Biochemist: The target is a response regulator from a Nitrospirota bacterium: MPWHRSCSSDCMMQGENVKRRSPTNALVIDAHSDIREVLSDMLRHEGYRVKAVGSGAEGLRQVMQDHYEVALLDIRLPDLDGPSVLRVMRELDPSLPIIVLTGYATVENTMKTRVKSAFAHLTKPYNQEEIKTILRRAVGVNRLAEKCEQVRSAAQRWQIG

The starting design is an 89-residue minibinder: MSGEKVVEKFLRIFEEILKIYLKEKGIDLKNPKKLKLFLRIMDMAKEKAEKKFSGKEYTEEEARKEIKKLNFEVFNEAKEMVEEDLKNN

Folding the sequences together gives this model.
Amino acid sequence: MPWHRSCSSDCMMQGENVKRRSPTNALVIDAHSDIREVLSDMLRHEGYRVKAVGSGAEGLRQVMQDHYEVALLDIRLPDLDGPSVLRVMRELDPSLPIIVLTGYATVENTMKTRVKSAFAHLTKPYNQEEIKTILRRAVGVNRLAEKCEQVRSAAQRWQIG
Amino acid sequence: MSGEKVVEKFLRIFEEILKIYLKEKGIDLKNPKKLKLFLRIMDMAKEKAEKKFSGKEYTEEEARKEIKKLNFEVFNEAKEMVEEDLKNN
Repeated sequence: MPWHRSCSSDCMMQGENVKRRSPTNALVIDAHSDIREVLSDMLRHEGYRVKAVGSGAEGLRQVMQDHYEVALLDIRLPDLDGPSVLRVMRELDPSLPIIVLTGYATVENTMKTRVKSAFAHLTKPYNQEEIKTILRRAVGVNRLAEKCEQVRSAAQRWQIG
Repeated sequence: MSGEKVVEKFLRIFEEILKIYLKEKGIDLKNPKKLKLFLRIMDMAKEKAEKKFSGKEYTEEEARKEIKKLNFEVFNEAKEMVEEDLKNN
């Protein structure tokens, strides 16, 4: 009978006790409280820390105040120019991937041009697995962009081309 | 980039944020009293940006961070001015 190794559980406990990352912060901007709640619940189940707001101006204020790794923006806000909110969010934080949520009727020509700076567009009804996949992809791209910016800024400071 | 270019970029972004907010509040700038409020807020934002940025040089990354920070501070003040105006009318 082979001897049982006693260190495997202790090694696993030590490795598991490392706090390597902050929670992934997600911002949800949608005027409808029911939709905000559904999206927030889904995101929290995926492990995100969620801030949900009911207006574009408050969404912009959140981006100005805190760092977010992904944002969901409903551009069909009744009294708000959603594409303008998207554009300003992109100017405030070019590394922030923004996923635009649209209705069927707005997928087409005029809206598509105005939202082309978004990371992805999703039309209602939303497929939960599609949203989860796009969120993981968006967060991955954001982290790569932030790492590349850190390297580029360091290279510029030391004049390394 | 010059501090003067930073002021210009800050004001362009701030004006857009302010107009988004005013539209959400149902404020129509065709109303002369509301236009006067808008212009007063823009003058306040310009004075703060000039005080902070004029006469300095910035990298693009520094400028973006400073513009974001000042926009947050000035927009919070602008919200207070709008809310006070709405209470008095």

Where do they meet?

Structural biologist: On a mostly helical target surface, where A57, L60, M64, V85 and V88 are nonpolar and R61, R87 and E91 are charged. The binder uses helices 1 and 3. All structures and binding effects here are model predictions, not experimental findings.

Biochemist: What happens with binder substitutions I20->V, K23->E, E24->M and F75->R?

Structural biologist: They are expected to reduce affinity sharply, with no reliable pose. Originally, I20 rests on target A57, S84 and V85, E24 hydrogen-bonds to target S55 and the G56 and A57 backbone, and F75 lies against target R61 and M64. Methionine is poorly suited to those bonds, and arginine might repel R61.

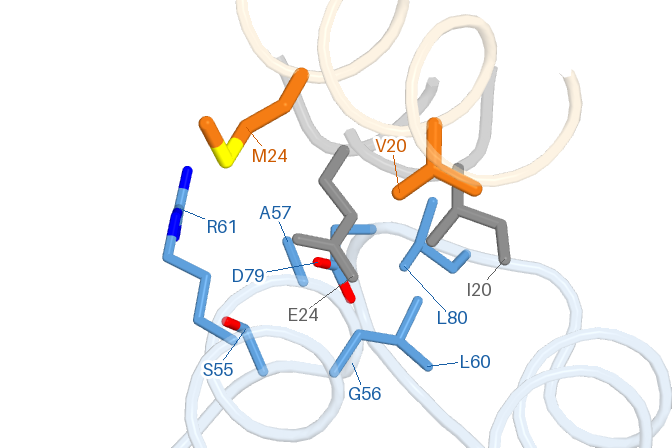
E24->M and I20->V near target S55, G56 and A57, with old side chains gray, new ones orange and target residues blue. Here and below, any dashes link polar atoms that lie close in one sampled model; the text follows the consensus of the predictions, so the two can differ.

Biochemist: And I20->Y with E24->K?

Structural biologist: Affinity is expected to fall steeply, and placement becomes uncertain. Tyrosine may crowd isoleucine's spot, while lysine cannot accept hydrogen bonds as glutamate does.

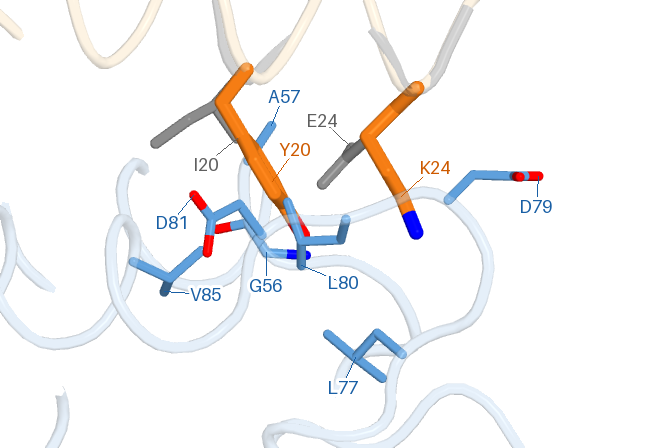
E24->K and I20->Y, overlaid on the earlier pose, near target G56, A57 and V85.

Biochemist: How about I13->P and K23->W?

Structural biologist: A large reduction in affinity is expected, without a dependable pose. I13 touches target E91, whereas K23 only grazes target D79 and D81. Proline may disrupt helix 1, though it isn't tested alone.

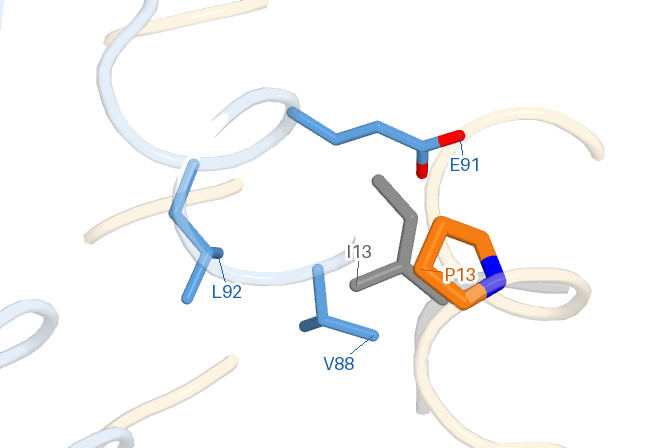
I13->P, overlaid on the earlier pose, near target V88, E91 and L92.

Biochemist: What of I20->L, E24->R, K68->V and K79->E?

Structural biologist: This candidate is expected to reduce affinity greatly, and cannot be placed reliably. Besides replacing E24, it removes K68's hydrogen bond to the target's V63 backbone and K79's salt bridge with target E58. Any of these could matter.

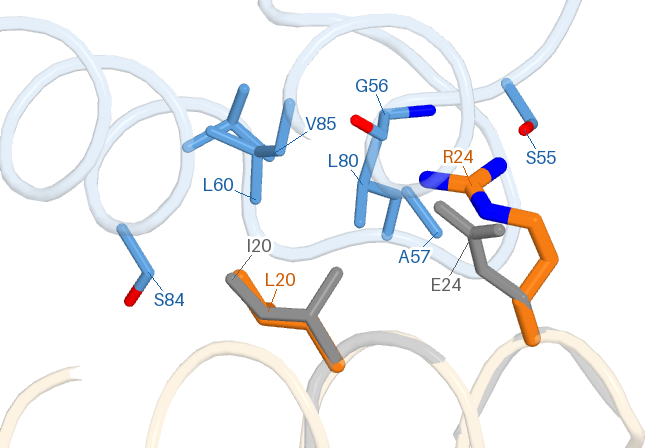
E24->R and I20->L, overlaid on the earlier pose, near target S55, A57 and V85.

Biochemist: Take I13->V, I20->N, Y21->L and K68->G.

Structural biologist: Expected affinity drops heavily, with no trustworthy pose. Asparagine puts a polar group at a largely nonpolar contact, leucine replaces a ring touching target A57, and glycine may loosen helix 3. Their effects can't be separated.

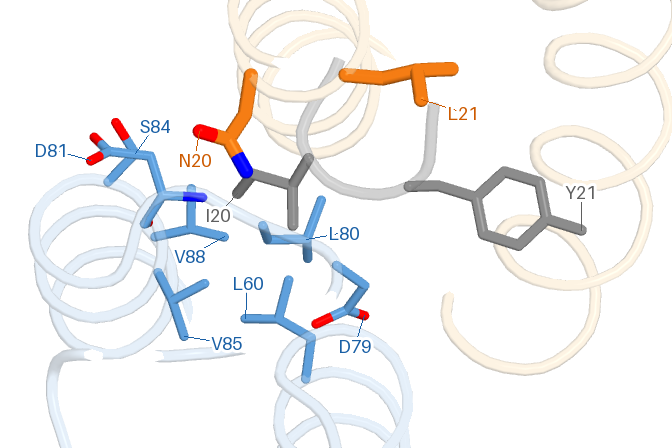
I20->N and Y21->L near target L60, S84 and V85.

Biochemist: What does N76->K do alone?

Structural biologist: It is expected to reduce affinity severely, leaving the pose unresolved. N76 only brushes target R61, but a longer, positive side chain would plausibly be repelled by that arginine.

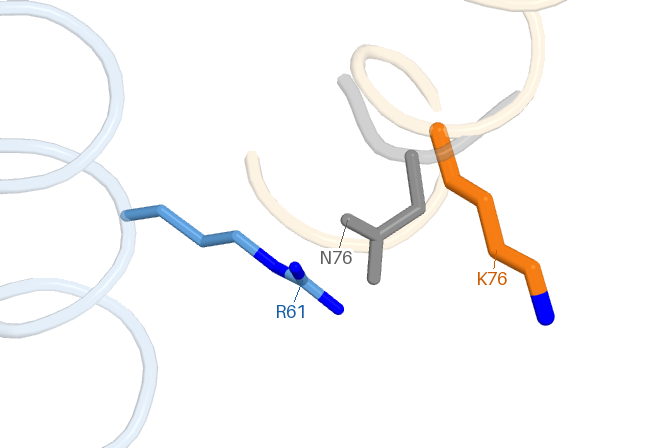
N76->K beside target R61.

Biochemist: And N71->A?

Structural biologist: Affinity is expected to stay about level. Alanine settles against target M64, which asparagine only skims, but the binder's K79 loses its salt bridge with target E58. The starting design remains the current lead.

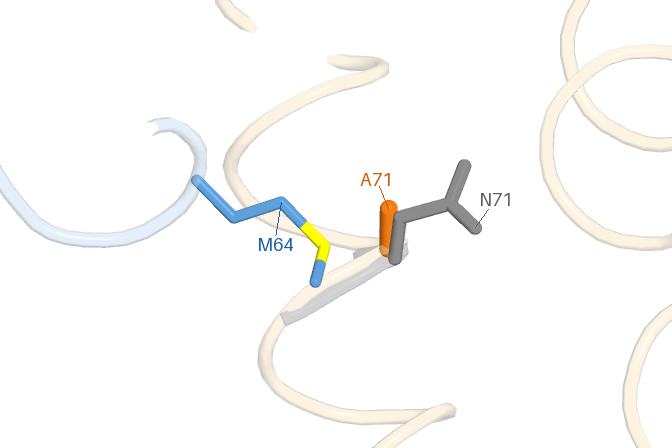
N71->A beside target M64.

Biochemist: What about L35->A?

Structural biologist: It is expected to enhance affinity, and becomes the current lead. Neither side chain at this helix 2 position keeps a steady hold on the target, so the contacts don't explain the gain.

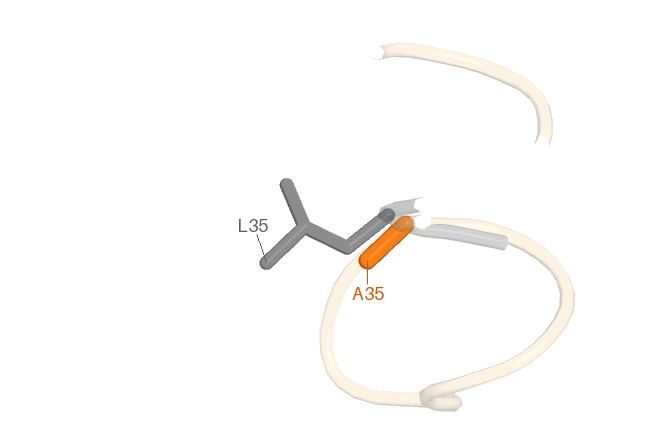
L35->A, with no target residue close enough to draw.

Biochemist: Suppose that design takes E15->K and N71->A.

Structural biologist: Enhanced affinity is expected, and both carry forward. Position 15 makes no lasting contact, position 71 touches target M64 before and after, and binder I17 loses contact with target L60. N71->A alone was neutral earlier, hinting at a role for K15, but the background differs and the contacts offer no clear reason.

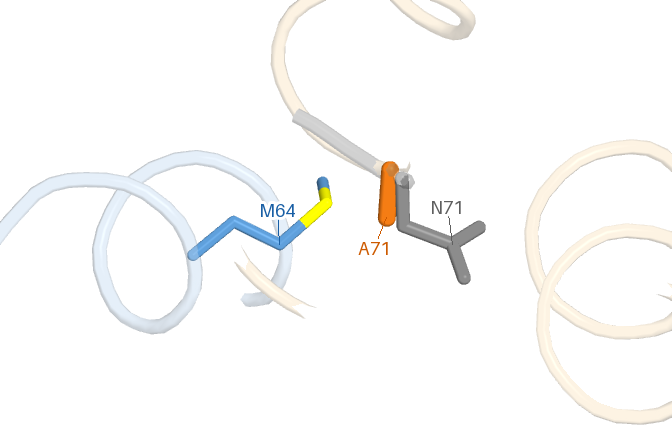
N71->A next to target M64.

Biochemist: How do E47->K, E61->A, R64->T and K79->I fare?

Structural biologist: Together they are expected to enhance affinity, and all join the current lead. Binder positions 47 and 61 have no steady target contact, and threonine preserves arginine's contact with target P94. In the preceding design, K79 sits near target R61, a like charge; isoleucine just grazes it. Relieving that repulsion may help, though no substitution is isolated.

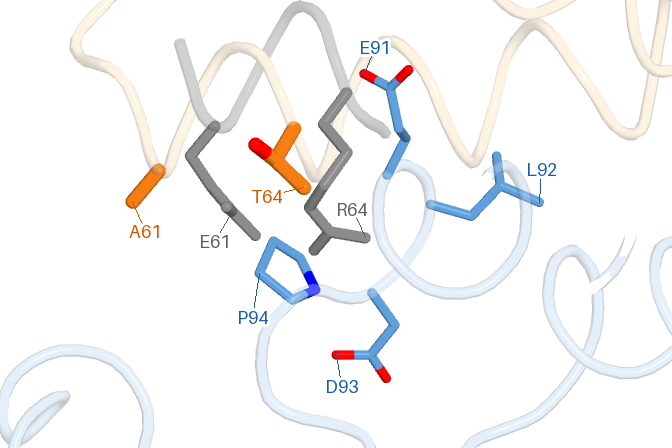
R64->T and E61->A near target L92, D93 and P94.

Biochemist: What about E16->D, E24->R, K68->R and A71->V?

Structural biologist: They are expected to reduce affinity markedly, and no convincing pose emerges. Aspartate shortens the side chain that pairs with target R87, and valine adds bulk beside target M64. Losing E24's hydrogen bonds is again a likely contributor.

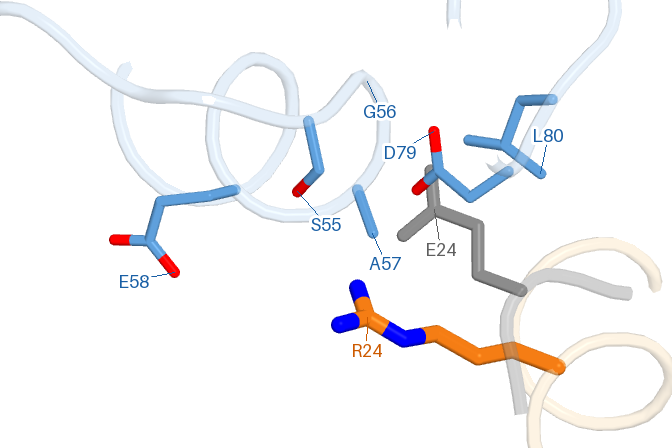
E24->R near target S55, G56 and A57.

Biochemist: And I13->L, E16->M, I20->V and F75->Y?

Structural biologist: These are expected to reduce affinity, though less drastically. L13 adds contact with target V88, and Y75 keeps phenylalanine's partners. However, M16 cannot form the salt bridge to target R87, V20 trades target S84 and V85 for L60 and L80, and binder N76 loses the hydrogen bond it now makes to target R61. The altered packing may fit less well.

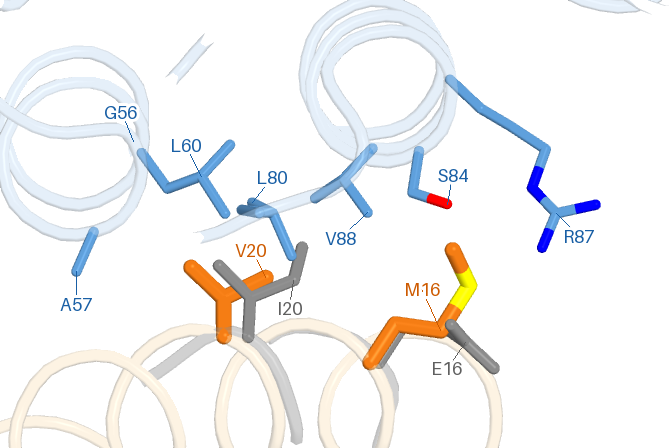
I20->V and E16->M near target A57, L60, R87 and V88.

Biochemist: What does E16->Q do by itself?

Structural biologist: It is expected to leave affinity essentially unchanged, so the current lead stands. Glutamine stays against target V88 without the salt bridge to R87, suggesting that bridge is dispensable.

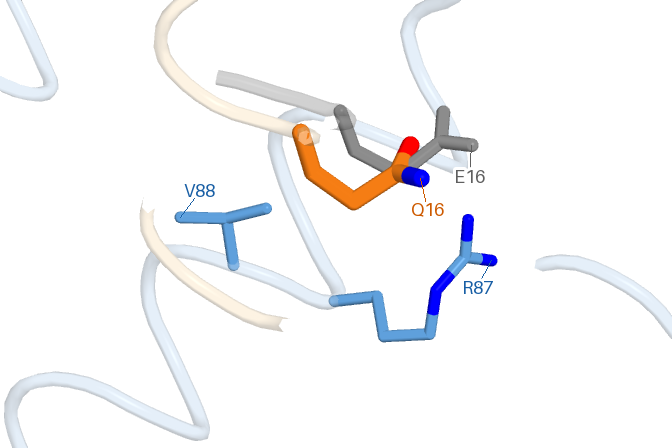
E16->Q beside target R87 and V88.

Biochemist: Consider I17->V, E24->K, F75->K and N76->D.

Structural biologist: A major loss of affinity is expected, with no credible pose. Valine shortens a side chain resting on target M64 and V88, K24 gives up glutamate's hydrogen bonds, and K75 replaces a ring with positive charge near target R61. Aspartate might suit R61, but can't be judged in this company.

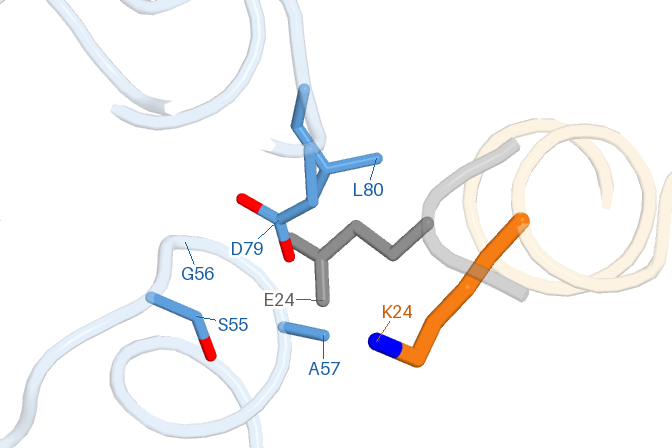
E24->K near target S55, G56 and A57.

Biochemist: How about E16->K with F72->N?

Structural biologist: Little change in affinity is expected, and neither is kept. K16 still touches target V88 and pairs with target E91, perhaps offsetting its nearness to R87. N72 retains phenylalanine's contacts with target M64 and Q65, but not R61.

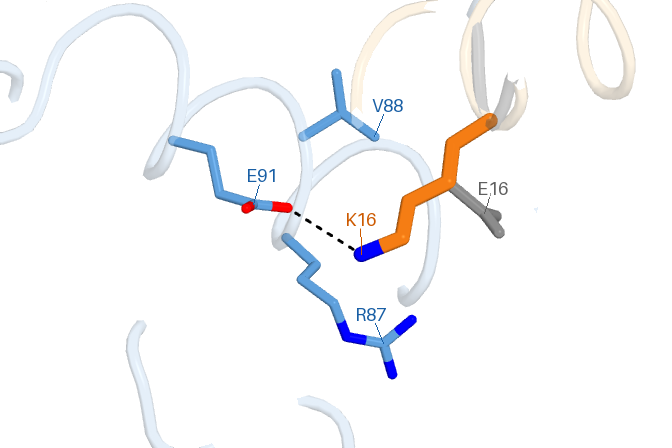
E16->K near target R87, V88 and E91.

Biochemist: And R12->K with I13->R?

Structural biologist: The pair is expected to reduce affinity substantially, leaving placement in doubt. R12 forms a salt bridge with target E91, and I13 lies against target E91 and L92. Lysine preserves the charge, so putting arginine at a packing position seems the likelier problem.

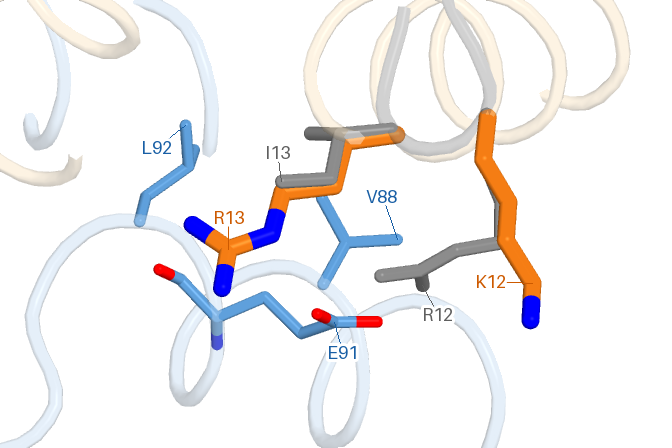
I13->R and R12->K, overlaid on the earlier pose, near target V88, E91 and L92.

Biochemist: What does E24->F do?

Structural biologist: It is expected to reduce affinity greatly. The ring rests on target D79 and L80, abandoning the hydrogen bonds to S55, G56 and A57. Binder I20 and K68 gain contacts, but E16, I20 and Y21 lose target V88, V85 and A57, respectively. This single substitution suggests that glutamate anchors helix 1.

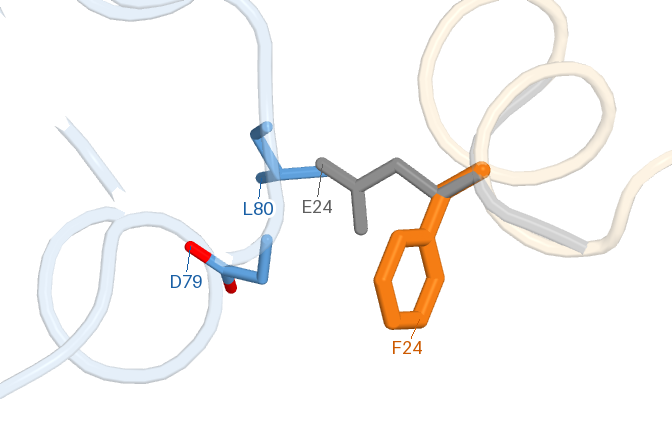
E24->F near target D79 and L80, with the old binder overlaid on the new pose.

Biochemist: What about I13->L, E16->P, A71->M and F72->W?

Structural biologist: Expected affinity falls far below the current lead's. L13, M71 and W72 keep their predecessors' partners, and binder I20 gains target L60. But P16 loses the salt bridge to target R87, and binder R12 loses its bridge to target E91. Since glutamine at 16 is tolerated, helix distortion by proline or crowding around target M64 is a likelier cause than losing the R87 bridge.

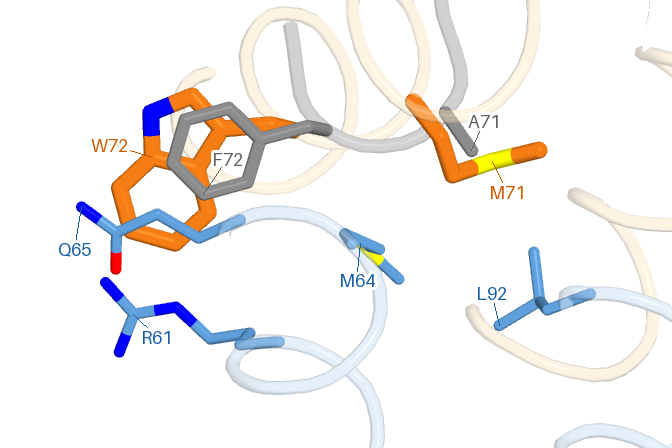
F72->W and A71->M near target R61, M64 and Q65.

Biochemist: Which design is best overall?

Structural biologist: The one carrying E15->K, L35->A, E47->K, E61->A, R64->T, N71->A and K79->I. Its interface is confidently predicted, and it is expected to enhance affinity greatly over the start: MSGEKVVEKFLRIFKEILKIYLKEKGIDLKNPKKAKLFLRIMDMAKKKAEKKFSGKEYTEAEATKEIKKLAFEVFNEAIEMVEEDLKNN

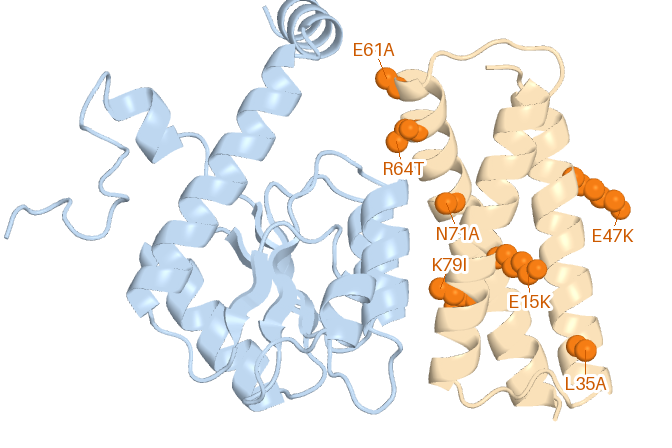
The final complex, with the target pale blue, the binder pale orange and changed side chains as orange spheres.

Biochemist: So what does this target want from a binder?

Structural biologist: The predictions favor glutamate at binder position 24, accepting hydrogen bonds around target S55, G56 and A57. They favor keeping isoleucines at 13, 17 and 20 against target L92, M64, V88 and V85, with Y21 on target A57 and R12 paired with target E91. On helix 3, the best design has K68 bonding to the target's V63 backbone, A71 and F75 against target M64, and neutral N76 and I79 near target R61. Most of that evidence comes from combined substitutions, so individual requirements are tentative.

Position 16 appears to tolerate glutamine or lysine, and 72 may not need its ring. The predictions argue against replacing E24, adding positive charge near target R61, charging position 13 or putting proline in helix 1. Positions away from the interface also deserve attention, as L35->A shows.